Mutating an antibody Fv against a Terriglobia amidohydrolase

The target was an amidohydrolase from Terriglobia, or possibly one domain of it. The site consisted mostly of loops, including a proline-rich stretch, together with a few strand residues.

Target sequence: MSRSILLLIAALLVSCGSPSAPSPVKVIVGAQLDPGHDRPRLEHSVIVIREGKFEAVGPQASTPVPKGAQITSGMGKLITPAPSSALIAAGEPADLVLRNAATKSAEMIMHDGEWLK

Starting antibody Fv: VH: DVQLQESGPSLVKPSQTLSLTCSVTGDSISEDAWSWIRKFPGNRLEYMGYVNASGDTYYNPSLKSRISITRDTSKNQYYLDLNSVTTEDTATYYCANQEYGYWGQGTLVTVSA VL: DIVLTQSPATLSVTPGNSVSLSCRASQSIINYLHWYQQKSHESPRLLIKYANTLESGIPSRFSGSGSGTDFTLSINSVETEDFGMYFCQQTTGDPLTFGGGTKLEIK

Predicted complex (target, then binder):
Amino acid sequence: MSRSILLLIAALLVSCGSPSAPSPVKVIVGAQLDPGHDRPRLEHSVIVIREGKFEAVGPQASTPVPKGAQITSGMGKLITPAPSSALIAAGEPADLVLRNAATKSAEMIMHDGEWLK
Amino acid sequence: DVQLQESGPSLVKPSQTLSLTCSVTGDSISEDAWSWIRKFPGNRLEYMGYVNASGDTYYNPSLKSRISITRDTSKNQYYLDLNSVTTEDTATYYCANQEYGYWGQGTLVTVSA
Amino acid sequence: DIVLTQSPATLSVTPGNSVSLSCRASQSIINYLHWYQQKSHESPRLLIKYANTLESGIPSRFSGSGSGTDFTLSINSVETEDFGMYFCQQTTGDPLTFGGGTKLEIK
């Protein structure tokens, strides 16, 4: 286990390129958001995900999108916590379910800031 | 510095389409939401809609059948089309990025025969 | 629609005195309430974001408070440049809505 980490570090140093790349910043724009814990739903949200955590969660009209982020359209979608008892808020682990807003059917799941199939 | 500037006709006849352009300098419209907001005589503000970072649009339901917001990221411009105008659409029209509090100067559009 | 009710409609004040402006929402908007100033012949100017976060370049005599449904903009020691219209806006629900405004005028 520890050997894999050391090999990754050595490979990145040898590349002489850009710094070791953490996961890119991901942003979901426009989704309905049910943040959990009986907090009111946002009709259109921006959710910023950095290094496995929510960096920002707020209304689309007032929440900036970082430059260079991977942008996913959430229009027509509903985002809910994963698990259902969790809270989608800044500082929390980036776990969520992306659903069709009309049917509520789950379409995609994010765990630790990475989309699962 | 970020600047937004509205342009278009100041007079439109009833039943025509009101078309406005917002030209943005100092920031890219490919990021954030870019809005149209209007102020009626009597100081009532109405949020009309926006185009977001993914290119999707939101429209105030009161305008949904009449409004279209589009963008051209190569020109760093976004646009308002409001169809079938009446004298009730006389207002000062603003383009805005509310995430950072940027507003254009506003342009008065009068709808009159 | 989420209705924002601002009171009073007009507030007359002598420069140097302090004032508070009220904005009440018809349902909880958490802290997604923003304050704008609009002087004659100018565009709206964002003062306060998220109920209590002062925007860069706004004088510290402005402050915001409240959450849920009741919000207040406070101006300590009003200056002559502060006269004009003040609007609150919510960003939680569709449509996005503004309050009807409070006119701050010289007494």
């Amino acid at each position: 286990m520890s050997r894999s980490i050391l090999l990754l570090i050595a490979a990145l140093l040898v590349s002489c390129g850009s710094p070791s790349a953490p996961s890119p910043v991901k942003v979901i724009v426009g989704a309905q958001l049910d943040p959990g814990h009986d907090r009111p739903r946002l009709e259109h949200s921006v959710i910023v995900i950095r290094e496995g955590k929510f960096e920002a969660v707020g209304p689309q009209a007032s929440t900036p999108v970082p430059k260079g982020a991977q942008i996913t359209s959430g229009m027509g979608k509903l985002i809910t916590p994963a698990p259902s008892s969790a809270l989608i808020a800044a500082g929390e682990p980036a776990d969520l379910v992306l659903r069709n807003a009309a049917t509520k059917s789950a379409e995609m799941i994010m765990h630790d800031g990475e989309w699962l199939k | 510095d970020v600047q937004l500037q509205e342009s278009g006709p100041s007079l439109v006849k009833p039943s025509q389409t009101l078309s406005l352009t917002c030209s943005v300098t100092g920031d890219s419209i490919s990021e954030d939401a870019w809005s149209w907001i209007r102020k009626f005589p009597g100081n009532r503000l109405e949020y009309m809609g926006y185009v977001n970072a993914s290119g999707d649009t939101y429209y105030n339901p009161s305008l949904k059948s009449r409004i279209s917001i589009t963008r051209d990221t190569s020109k760093n411009q976004y646009y308002l089309d409001l169809n079938s105008v009446t004298t009730e659409d006389t207002a000062t029209y603003y383009c805005a990025n509310q995430e950072y509090g940027y507003w254009g100067q506003g342009t008065l559009v009068t709808v009159s025969a | 629609d989420i209705v924002l009710t601002q009171s009073p409609a007009t507030l007359s004040v002598t420069p140097g005195n302090s004032v508070s402006l009220s904005c009440r929402a018809s349902q909880s908007i958490i802290n997604y309430l923003h304050w704008y100033q609009q002087k004659s012949h100018e565009s709206p100017r964002l003062l306060i974001k998220y109920a209590n976060t002062l925007e860069s370049g706004i004088p510290s005599r402005f402050s915001g408070s409240g959450s849920g449904t009741d919000f207040t903009l406070s101006i300590n020691s009003v200056e002559t440049e502060d006269f004009g219209m003040y609007f609150c806006q919510q960003t939680t629900g569709d449509p996005l809505t503004f309050g009807g405004g409070t006119k701050l005028e010289i007494k």

All structures and outcomes described here came from computed models of the complex, and none was measured. HC and LC mark the antibody's heavy and light chains, each numbered sequentially rather than by an antibody numbering scheme.

1. LC lysine 49, in the framework just before CDR-L2, was mutated to proline, and computed binding went down sharply. The lysine had rested against target Ser62 and hydrogen-bonded to its backbone, whereas the mutant could not be placed reliably on the target. Proline cannot donate that bond and may also have distorted the antibody's backbone. The lysine stayed.

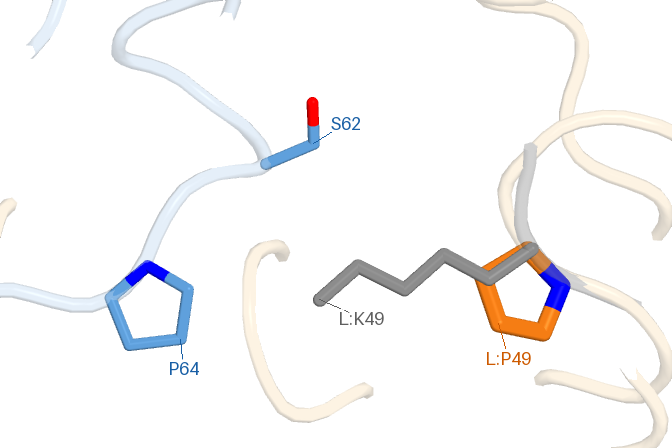
LC lysine 49 to proline is shown near target Ser62 and Pro64, with the old side chain gray, the new one orange and target residues blue. In every panel, a dashed line is a polar contact in that particular model; only those that persist from model to model count as bonds in the text.

2. Mutating LC glycine 93 to leucine, in CDR-L3, was computed to be strongly unfavorable. The glycine had only grazed target Glu43, yet with leucine no dependable binding arrangement emerged. The loop may have needed glycine's small size or its unusual backbone freedom, and the mutation was dropped.

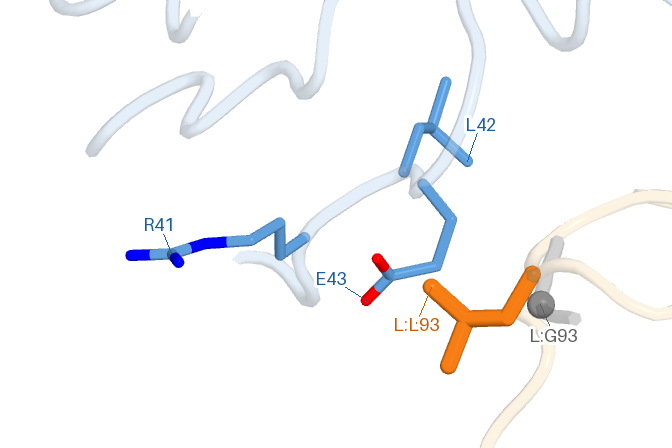
LC glycine 93 to leucine is shown beside target Arg41, Leu42 and Glu43.

3. With HC glutamate 99 to glutamine, in CDR-H3, computed binding went up. Both side chains lay along target Ala61 through Pro64, but glutamine added a hydrogen bond to the backbone of target Gln60. An amide can donate to a backbone carbonyl and costs less to bury than a carboxylate, which probably helped. This became the best design so far.

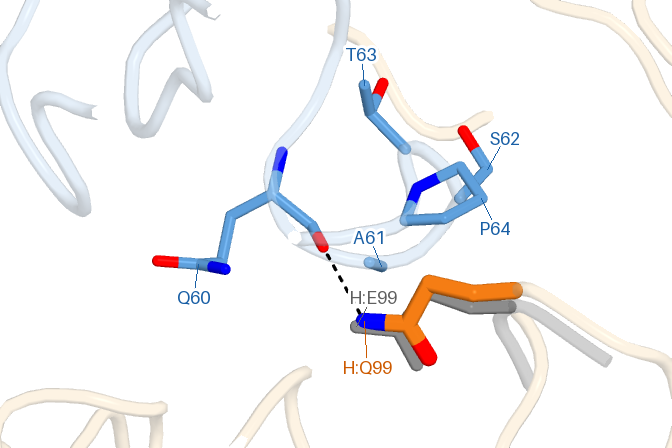
HC glutamate 99 to glutamine is shown along target Gln60 through Pro64.

4. Next door, HC tyrosine 100 to phenylalanine sent computed binding far down. Tyrosine had leaned on target Pro64, and the mutant's position on the target was uncertain. Only a hydroxyl was removed, suggesting that polarity on this ring mattered, although the proline contact did not explain why. Tyrosine was retained.

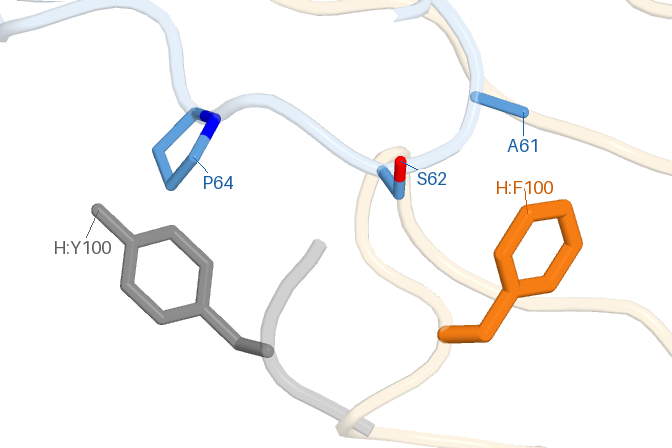
HC tyrosine 100 to phenylalanine is shown with target Ala61, Ser62 and Pro64.

5. HC aspartate 32 to glutamate, in CDR-H1, left computed binding about level. Either acid hydrogen-bonded to the backbone of target Val65, so the extra length seemed tolerated. Other shifts may have cancelled out: for example, LC Asp94 gained a hydrogen bond to target His44, while LC Thr92 lost its backbone bond to target Glu43. The mutation was not kept.

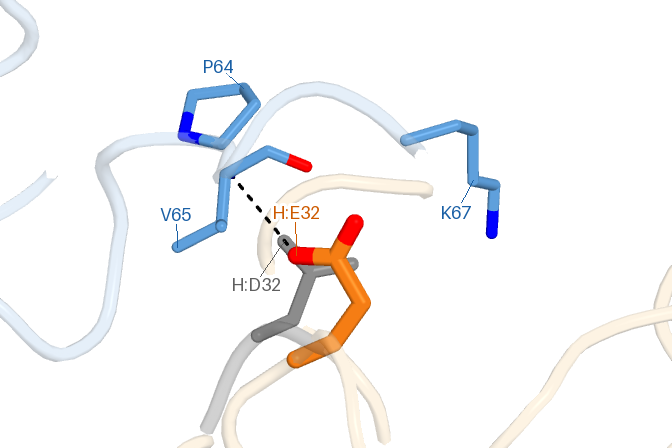
HC aspartate 32 to glutamate is shown near target Pro64, Val65 and Lys67.

6. This round combined HC alanine 33 to proline in CDR-H1, HC tyrosine 100 to histidine in CDR-H3 and LC tyrosine 32 to glycine in CDR-L1. Computed binding went down, and the antibody sat differently on the target. HC Pro33 met target Ser62 where alanine had met Gln60, and HC His100 made no stable contact to replace the one with target Pro64. LC Gly32 merely brushed target Gln60, whereas tyrosine had covered target Leu42 and Pro59. No single mutation could be blamed, and the set was discarded.

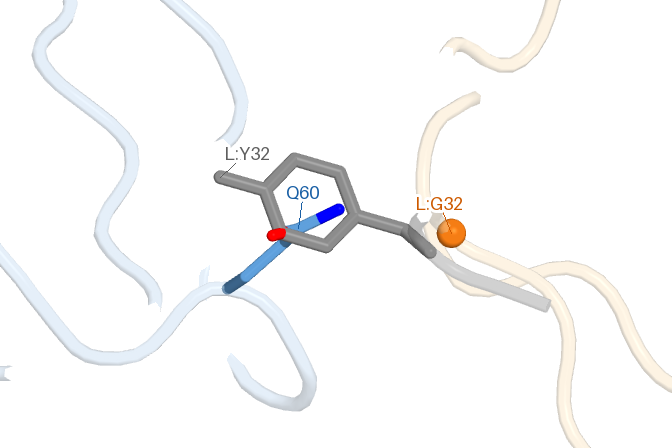
LC tyrosine 32 to glycine is shown with target Gln60.

7. In CDR-L3, LC aspartate 94 to asparagine was computed to be unfavorable. Both residues touched target Glu43, so the contacts offered no clear explanation. Aspartate had hydrogen-bonded to target His44 in some earlier models, and its charge may have suited that neighbor. It remained in place.

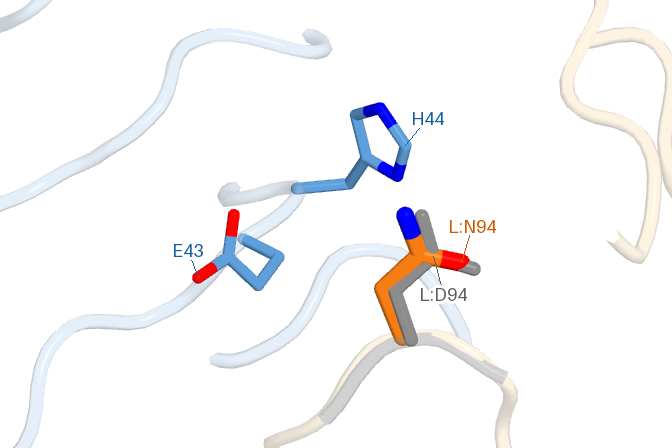
LC aspartate 94 to asparagine is shown beside target Glu43 and His44.

8. Computed binding went down steeply when LC tyrosine 32 was mutated to leucine. The ring had lain against target Leu42 and Pro59, and without it the complex could not be modelled with confidence. Leucine is hydrophobic too, but its branched shape probably made a poor substitute for a broad aromatic face against proline. The best design so far was unchanged.

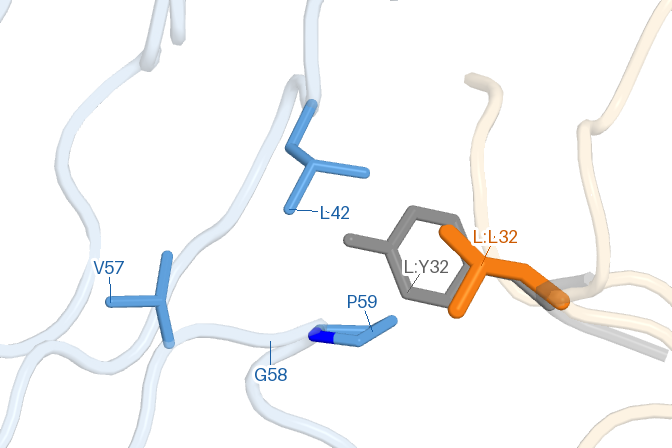
LC tyrosine 32 to leucine is shown with target Leu42, Val57, Gly58 and Pro59.

9. Mutating HC glutamine 98 to threonine, in CDR-H3, was computed to be strongly favorable. Glutamine had scarcely reached target Ala61, while threonine hydrogen-bonded to its backbone. LC Thr91 also settled against target Ser62, LC Leu96 met target Ala61, and LC Asp94 bonded to target His44. In exchange, HC Gln99 lost its bond to target Gln60, and LC Thr92 loosened from target Leu42 and Glu43. The shorter side chain may have let the target loop sit more snugly between the two chains. Threonine was carried forward with HC Gln99.

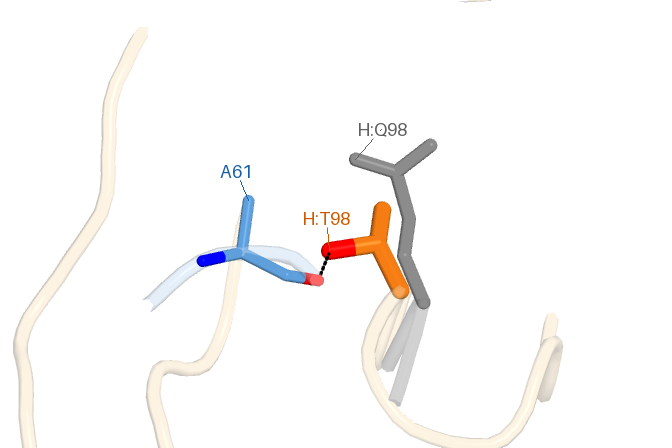
HC glutamine 98 to threonine is shown next to target Ala61.

10. HC tyrosine 100 to histidine, now tried alone, was computed to be roughly neutral. Histidine preserved the contact with target Pro64, and HC Gln99 recovered its bond to the backbone of target Gln60. This fitted a preference for a ring bearing a polar group, though phenylalanine had been tested before HC Thr98 was present. The best design so far kept tyrosine.

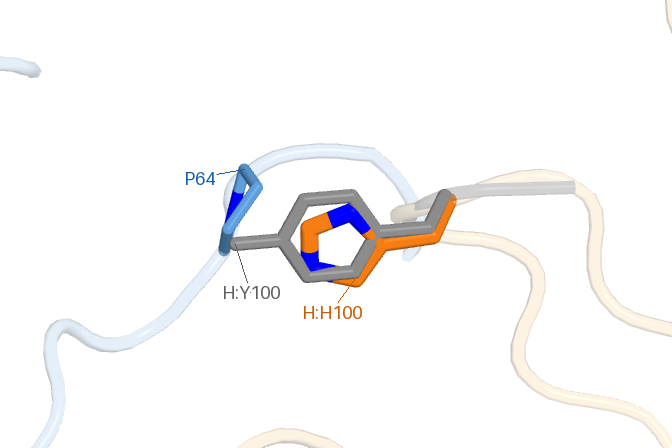
HC tyrosine 100 to histidine is shown against target Pro64.

11. In CDR-H2, HC serine 54 to leucine drove computed binding far down. Serine had touched target Ser73, and leucine additionally reached the target's strand residues Val29 and Ile71. Elsewhere, however, HC Glu31 came away from target Val65, HC Ala33 left target Gln60, and LC Lys49 lost its bond to the backbone of target Ser62. The added bulk probably gained local packing at the expense of the wider fit, and it was not kept.

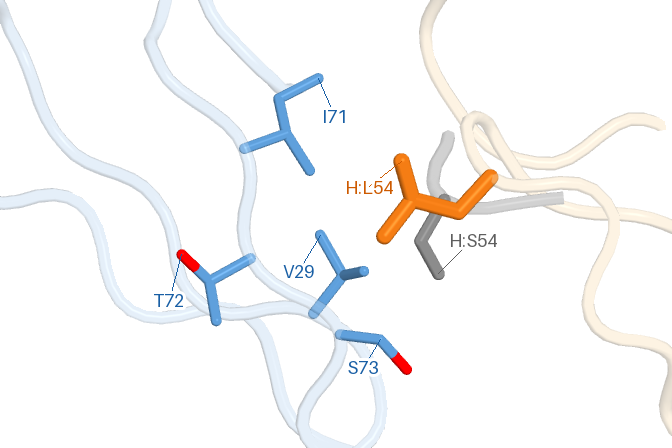
HC serine 54 to leucine is shown facing target Val29, Ile71, Thr72 and Ser73.

12. Three mutations came together: HC glutamate 31 to aspartate in CDR-H1, HC tyrosine 100 to histidine, and LC threonine 92 to glycine in CDR-L3. Computed binding went up. HC Asp31 still touched target Val65 but no longer Lys67, and HC His100 stayed on target Pro64. LC Gly92 skimmed target Leu42, where threonine had skimmed both Leu42 and Glu43. These contacts did not explain the gain. Histidine alone had been neutral, which pointed to the other mutations or to the combination, and all three entered the best design so far.

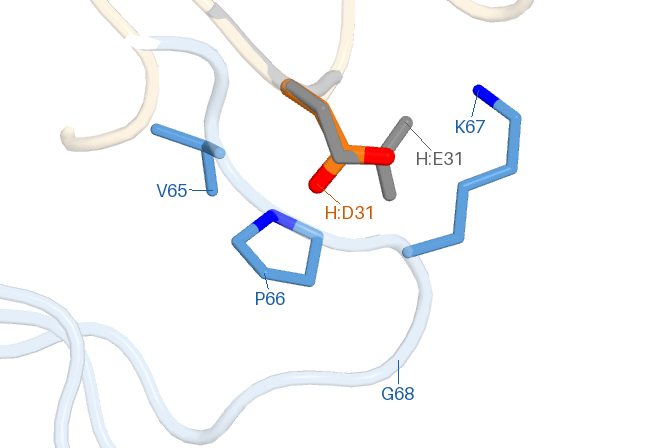
HC glutamate 31 to aspartate is shown along target Val65 through Gly68.

13. HC aspartate 56 to tyrosine, in CDR-H2, was computed to be highly unfavorable. Aspartate had hydrogen-bonded to target Ser73 and rested on target Met75, but the mutant yielded no trustworthy placement. A large ring probably could not reproduce that short polar contact in the space available. Aspartate stayed.

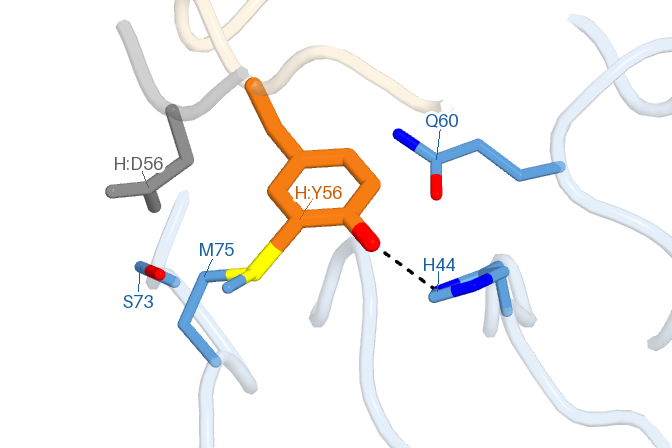
HC aspartate 56 to tyrosine is shown among target His44, Gln60, Ser73 and Met75.

14. Computed binding held about steady with HC serine 54 to alanine. Alanine touched target Ser73 just as serine had. Taken with the leucine result, this suggested that small size mattered more here than the hydroxyl. Serine was retained.

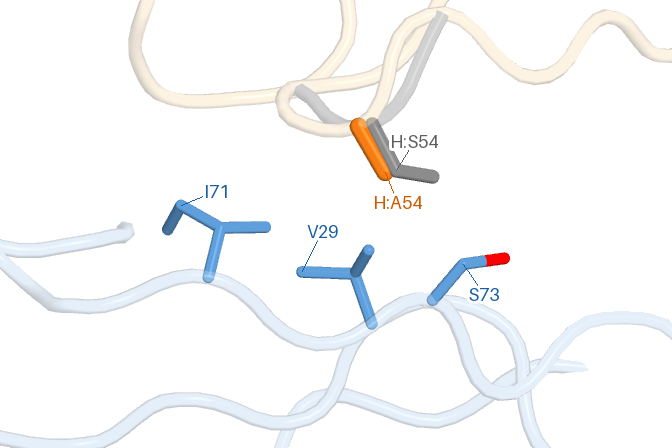
HC serine 54 to alanine is shown near target Val29, Ile71 and Ser73.

15. When HC threonine 98 was mutated to aspartate, computed binding went down greatly. The hydrogen bond to the backbone of target Ala61 gave way to a faint touch, and HC Ala33 lost contact with target Gln60. New contacts from HC Asn52, Ala53 and Gln99 did not compensate. A charged side chain unable to donate a hydrogen bond was probably ill suited to this spot, and threonine remained.

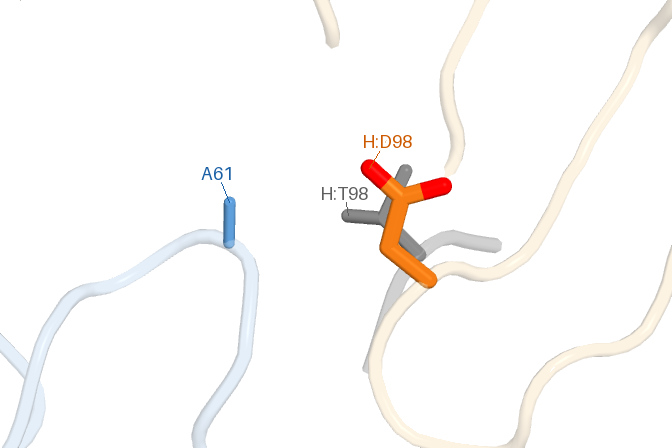
HC threonine 98 to aspartate is shown beside target Ala61.

The best design overall came from round 12, and its computed binding was far above that of the start. It carried HC glutamate 31 to aspartate, HC glutamine 98 to threonine, HC glutamate 99 to glutamine, HC tyrosine 100 to histidine and LC threonine 92 to glycine.

Final antibody Fv: VH: DVQLQESGPSLVKPSQTLSLTCSVTGDSISDDAWSWIRKFPGNRLEYMGYVNASGDTYYNPSLKSRISITRDTSKNQYYLDLNSVTTEDTATYYCANTQHGYWGQGTLVTVSA VL: DIVLTQSPATLSVTPGNSVSLSCRASQSIINYLHWYQQKSHESPRLLIKYANTLESGIPSRFSGSGSGTDFTLSINSVETEDFGMYFCQQTGGDPLTFGGGTKLEIK

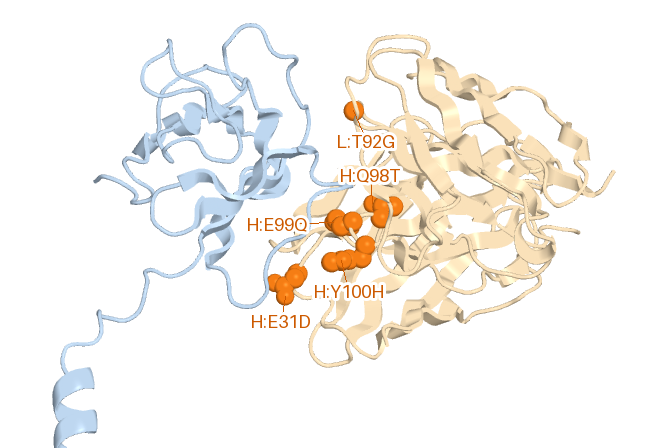
The whole final complex is shown with the target pale blue, the antibody pale orange and the side chains that differ from the start as orange spheres.

The predictions favored a binder that hydrogen-bonded to the backbone of the target loop from Gln60 to Val65. The clearest gains came from neutral polar side chains in CDR-H3, a compact threonine at HC 98 and a glutamine at HC 99. LC Lys49, LC Tyr50 and an acid at HC 32 also bonded to that backbone, while HC Tyr50 and HC Asn52 engaged target Gln60 and LC Thr91 engaged target Ser62. Against the loop's prolines, the models preferred rings with polar groups: tyrosine at LC 32, and tyrosine or histidine at HC 100.

Around this core, the predictions favored serine or alanine at HC 54, glycine at LC 93, and aspartates at HC 56 and LC 94, facing target Ser73 and His44 respectively. They disfavored acids at HC 98 and 99, phenylalanine at HC 100, leucine at LC 32, proline at LC 49, and bulky replacements at HC 54, HC 56 or LC 93.